# Recognizing a DUF5334 protein with a minibinder

The site on the DUF5334 family protein of *Campylobacter concisus* posed a problem of mixed chemistry. Its strands and loops set hydrophobic side chains among lysines and arginines, so a partner had to cover nonpolar surface without stranding charged groups away from water.

The target sequence was: MGKFVLFLMVAISCFAWGGYDLKTGECVEIGKGNLVRCGRDIEIYDCKDGKYKIVNVKSISKVGDSVEIEVYDYEKNKIRILEMESR

The starting minibinder, of 65 residues, was: GEDVAAVIQQNDKIYFAEYPADAQELLDDDSEIDVNIYLLDGELIRSVTVKASKLDEFLESLANQ

All structures and effects on binding were computed, not measured, with each verdict reflecting a model's assessment of the predicted interface. Each variant was made from, and compared with, the best design so far, called the template. Residues belong to the binder unless marked as the target's.

## Loop, strand and helix contacts

The edit L40N replaced a loop leucine that rested against target S86. In terms of predicted binding, it was neither a gain nor a loss, and the template was retained. N40 kept that contact and hydrogen-bonded to target S86 and, through its own backbone, to target K62. The new bonds may only have repaid the cost of removing water from polar groups.

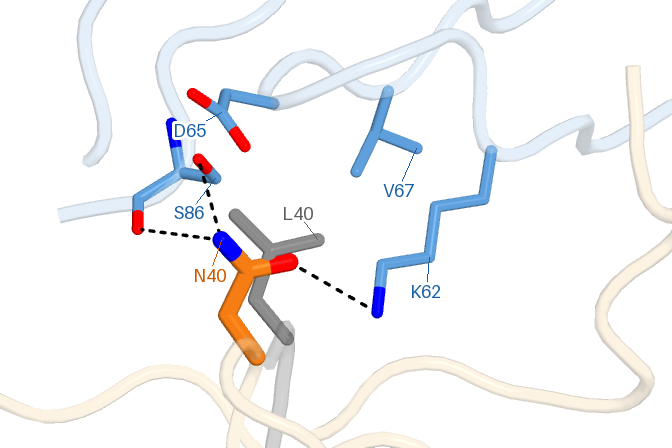
L40N near target K62, D65, V67 and S86, with the old side chain gray, the new one orange and target residues blue. Throughout, dashed lines are the polar contacts of just the one model drawn; only those that persist from model to model count as bonds in the text.

D56Q and A63M were made together in the helix, where D56 formed a salt bridge with target R37 and A63 touched target L35. The binder bearing both was predicted to perform like the template, and neither was kept. Q56 hydrogen-bonded to target R37, while M63 spread across target G33, N34 and L35. Target R37 also gained contact with binder L55 and lost its hydrogen bond to binder Q24. The edits could have been individually neutral or mutually offsetting.

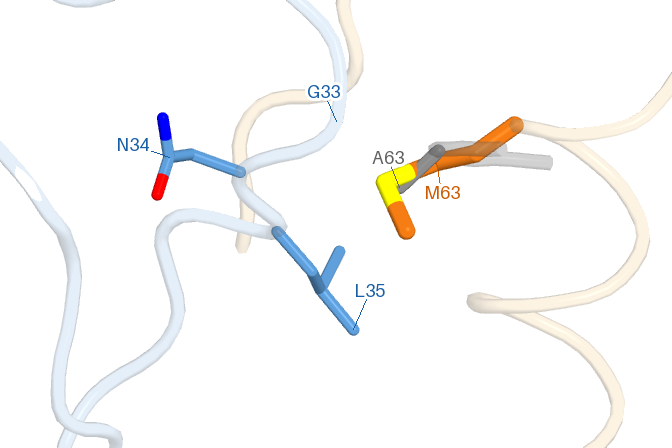
A63M beside target G33, N34 and L35.

I14V shortened a side chain in the second strand that lay against target W17. For this variant, modelled binding probably persisted unchanged, so the template stood. Valine still reached the tryptophan, suggesting that isoleucine's extra carbon was dispensable. Elsewhere, D3 lost its hydrogen bond to target S61.

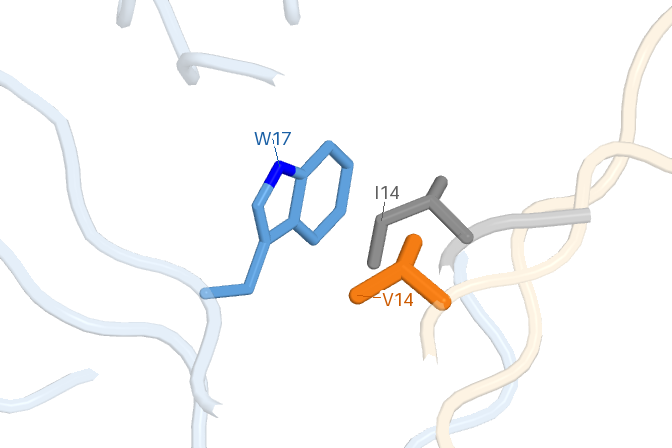
I14V beside target W17.

D12G removed a loop carboxylate that had no steady target partner. In terms of computed binding, it left matters about even and was set aside. The glycine only grazed target R87, consistent with a peripheral position.

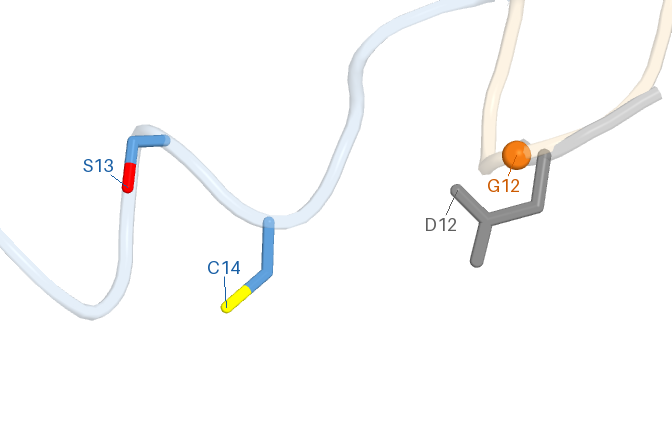
D12G with target S13 and C14.

## The helix facing target L35 and R37

L59S put a small polar residue in place of a helix leucine lying against target L35 and R37. The binder bearing it underperformed the template in the prediction and was dropped. No reliable bound arrangement emerged, but serine plausibly offered too little nonpolar surface to cover the target leucine and the arginine's hydrocarbon stem.

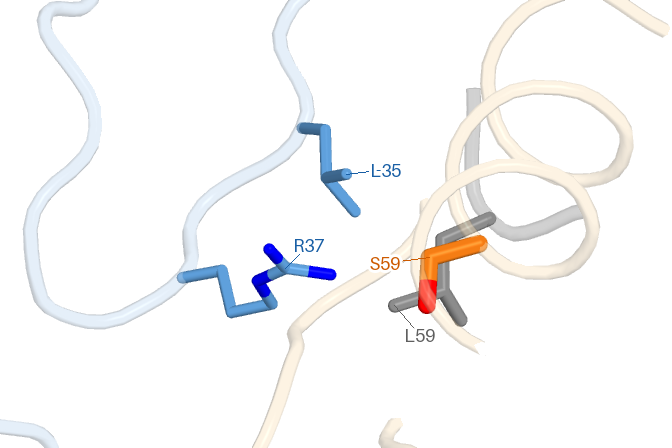
L59S with target L35 and R37.

L55W enlarged a helix residue that only brushed target R37. For this variant, binding was expected to deteriorate, and leucine stayed. The binder's placement was uncertain, leaving no contacts to explain the loss, though the bulky indole may have crowded the arginine or the binder's own fold.

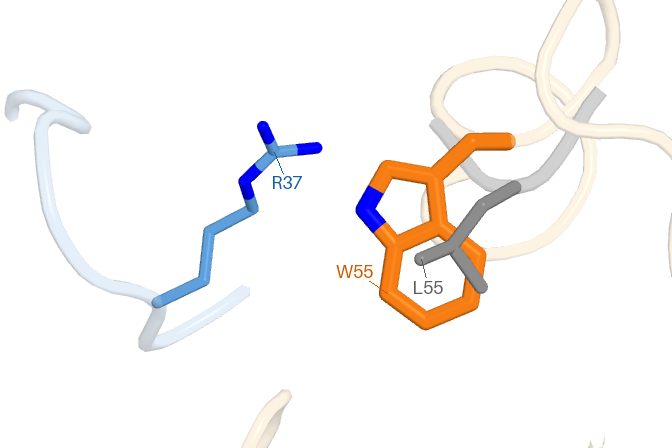
L55W with target R37.

A63Y placed an aromatic ring where alanine touched target L35. In terms of predicted binding, it was neither an advance nor a setback, and it was not adopted. Y63 covered target G33, N34 and L35 and hydrogen-bonded to the backbone of target G33. L40 gained contact with target W17, but L59 parted from target L35 and D3 from target S61. Tyrosine seemed to trade one set of contacts for another.

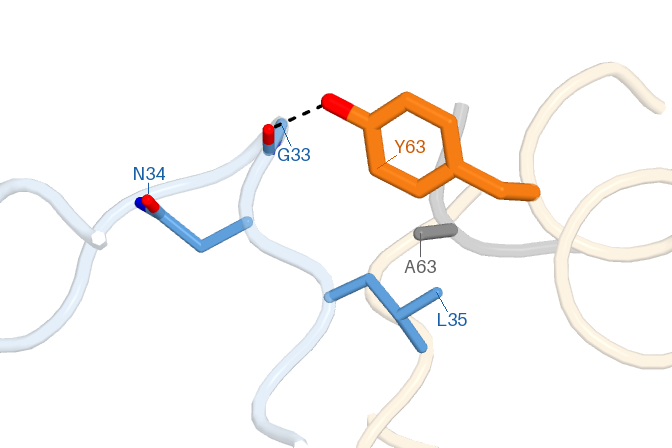
A63Y beside target G33, N34 and L35.

L59A and A63G trimmed two helix residues that touched target L35, the first also meeting target R37. The binder bearing them was predicted to underperform the template, which was retained. It could not be placed with confidence. Lost nonpolar cover at position 59 would agree with the serine result, but glycine can also loosen a helix, and the two effects were not separated.

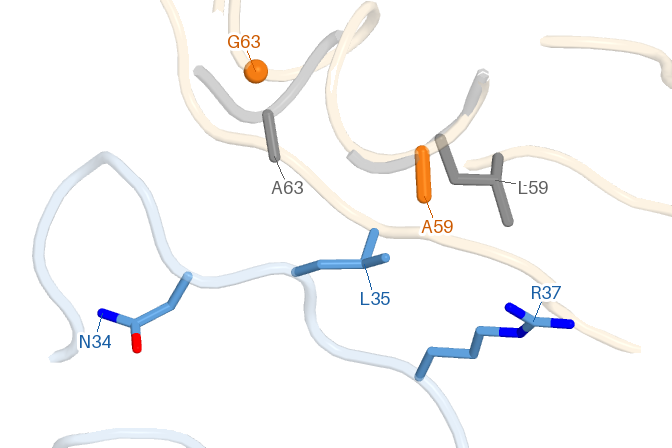
L59A and A63G, laid onto the earlier design's pose, with target N34, L35 and R37.

## The strands around target W17 and the flanking loops

D41N neutralized a loop aspartate that lacked any lasting target contact. For this variant, computed binding stayed about the same, and so did the template. Asparagine found no partner either, suggesting that this charge mattered little.

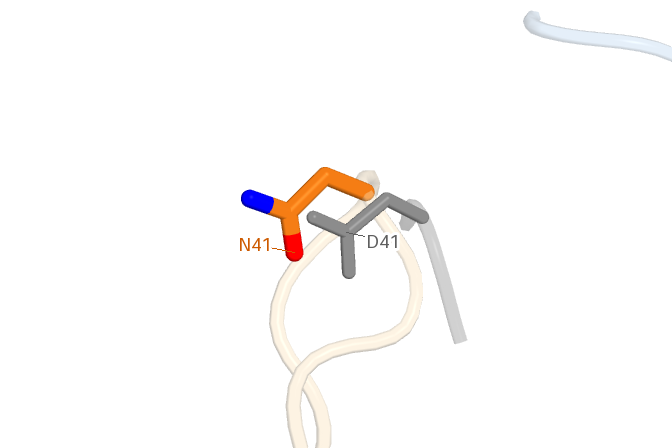
D41N, with no target residue close enough to be drawn.

Q9P altered the first strand, where glutamine lay against target W17 and K32. In terms of predicted binding, it was a large improvement, and the variant became the template. P9 nestled against target W17 and V36. V4 gained contact with target K62, and the backbone of Q65 hydrogen-bonded to target K32, while the bonds from D3 to target S61 and from Q24 to target R37 disappeared. Proline often disrupts strands, but here its compact nonpolar ring probably suited the hydrophobic patch, and its rigidity may have steadied the backbone.

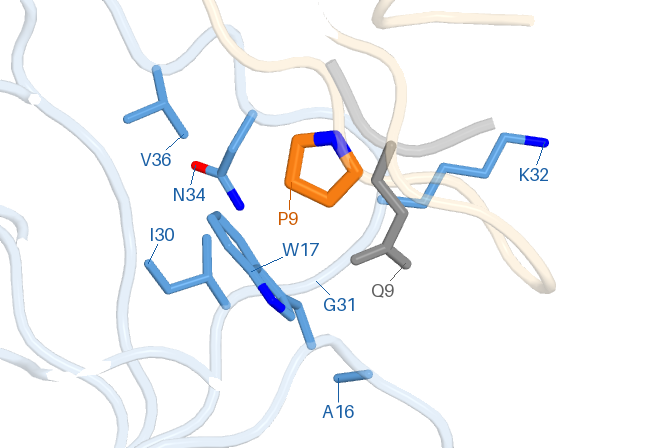
Q9P among target W17, I30, K32, N34 and V36.

E2I and A6K changed a loop residue that shared a backbone hydrogen bond with target K62 and a first-strand alanine that touched target R37. The binder bearing both fell far below the template in predicted binding and was discarded. No dependable pose was found. Lysine beside the arginine could have caused crowding and repulsion, and the pair made the binder more positive against a basic site, but neither edit was tested alone.

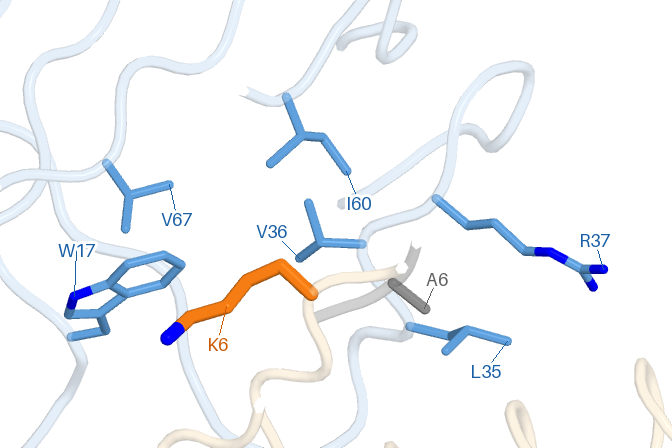
A6K, laid onto the earlier design's pose, with target W17, L35, V36, R37 and I60.

I14V was next combined with L40E. In this template, I14 touched target W17, while L40 touched target S86 and hydrogen-bonded through its backbone to target K62. For this variant, binding was predicted to improve, and both edits entered the template. V14 stayed on the tryptophan, E40 hydrogen-bonded to the backbone of target R87 in place of leucine's contacts, and F16 gained contact with target K62. A carboxylate may have suited these basic surroundings better than leucine or asparagine. The earlier neutrality of I14V hinted at that reading, although it came from a different template and L40E was never isolated.

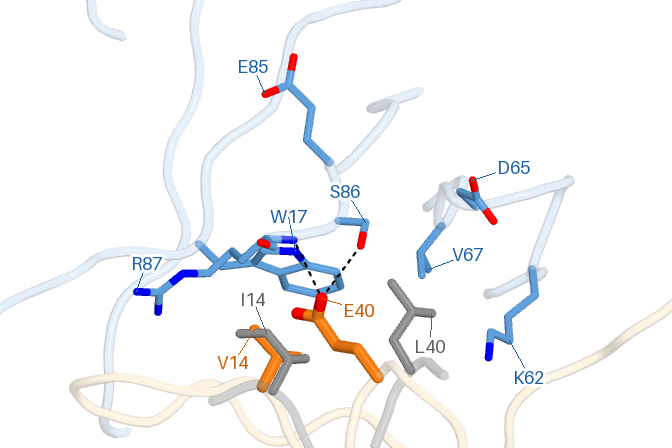
L40E and I14V with target W17, K62, S86 and R87.

F16S removed a second-strand ring that lay against target K62 and V67. In terms of modelled binding, it was a large step backward, and phenylalanine was kept. Serine made no steady target contact, presumably being too short and polar to cover the valine and the lysine's hydrocarbon chain.

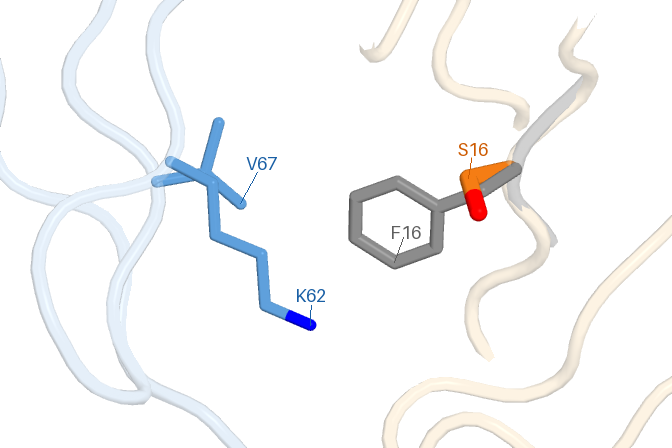
F16S with target K62 and V67.

## The periphery and the contacts with target R37 and W17

A52V enlarged a helix residue with no stable target contact. The binder bearing it outperformed the template in the prediction and replaced it. Valine had no steady partner on the target either, so the contacts did not explain the gain. An effect on the binder's internal packing was one possibility.

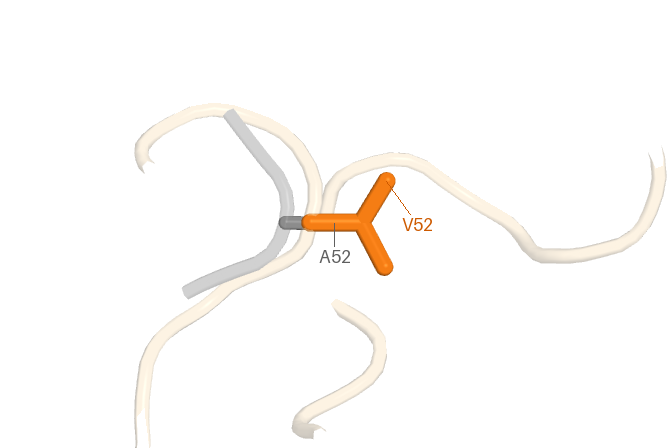
A52V, with no target residue near enough to be drawn.

D41S exchanged the loop aspartate, still without a target partner, for a smaller neutral residue. For this variant, predicted binding remained essentially unchanged, and the edit was left out. Serine also made no lasting contact, which, together with D41N, suggested a tolerant position.

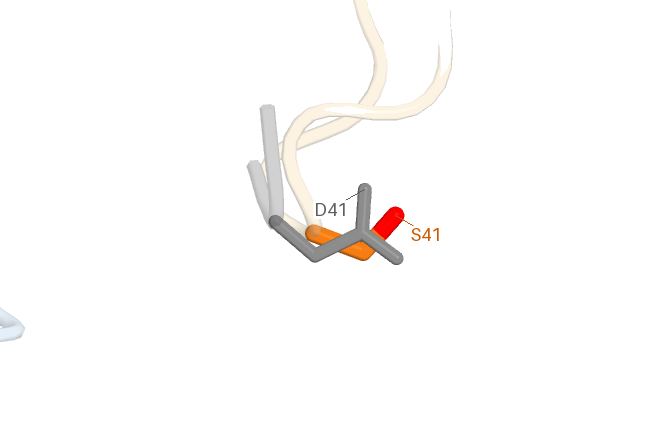
D41S, with no target residue within drawing range.

Y19S shortened a loop tyrosine that hydrogen-bonded to target R37. In terms of computed binding, it was a severe setback, and the template stood. The variant had no trustworthy placement on the target. Although serine retained a hydroxyl, it probably could not reach the arginine, and the ring may also have supported the local fold.

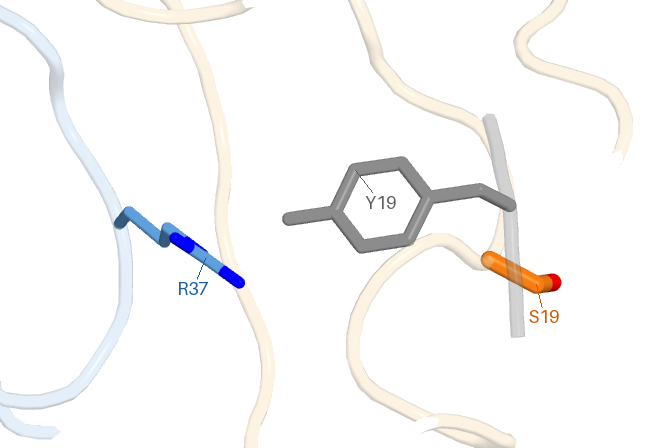
Y19S, laid onto the earlier design's pose, with target R37.

P9Q restored glutamine where proline sat against target W17 and V36. The binder bearing it was predicted to underperform the template by a wide margin, so proline stayed. Q9 still touched target W17 and formed hydrogen bonds through its backbone to target N34. A5 paired with the backbone of target C38, and V7 gained contact with target V36 and I60. However, V4 left target S61 and K62, and E60 lost its salt bridge to target R40. The added bonds apparently could not replace the fit that proline supported.

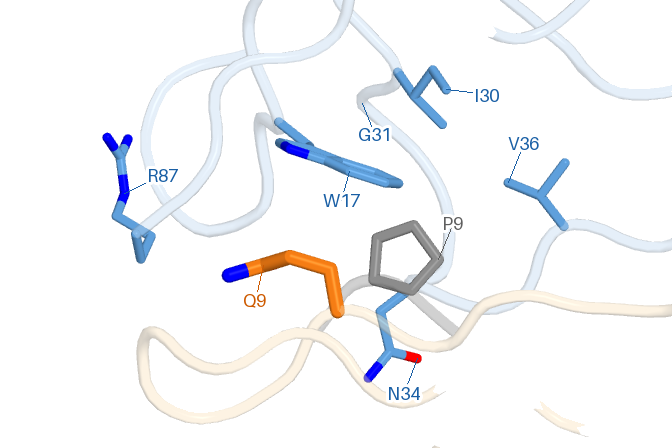
P9Q among target W17, I30, N34 and V36.

## The interface as a whole

The best design carried Q9P, I14V, L40E and A52V. It was predicted to bind far better than the start, and its interface was modelled with confidence.

Its sequence was: GEDVAAVIPQNDKVYFAEYPADAQELLDDDSEIDVNIYLEDGELIRSVTVKVSKLDEFLESLANQ

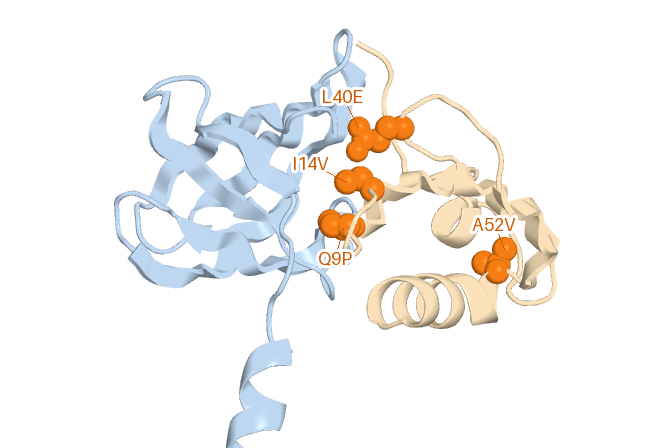
The final complex, with the target pale blue, the binder pale orange and the side chains that differ from the start as orange spheres.

The predictions favored nonpolar cover of target W17, supplied by V7, valine or isoleucine at position 14 and especially proline at position 9. They favored phenylalanine over serine at position 16, against target K62 and V67, and leucine at position 59, against target L35 and R37. Backbone hydrogen bonds from E2, V4 and V7 to target K62, I60 and V36, respectively, aligned the chains.

Around target R37, the preferred arrangement combined the long hydrogen-bonding reach of Y19 with a small A6 and a polar residue at position 56. Glutamate at position 40, alongside V14, and valine at position 52 were also favored, whereas the edits at positions 12 and 41 and extra bulk at position 63 brought no evident gain. The changes to avoid, by these predictions, were shrinking F16, Y19 or L59, returning glutamine to position 9, placing tryptophan at position 55 and combining E2I with A6K.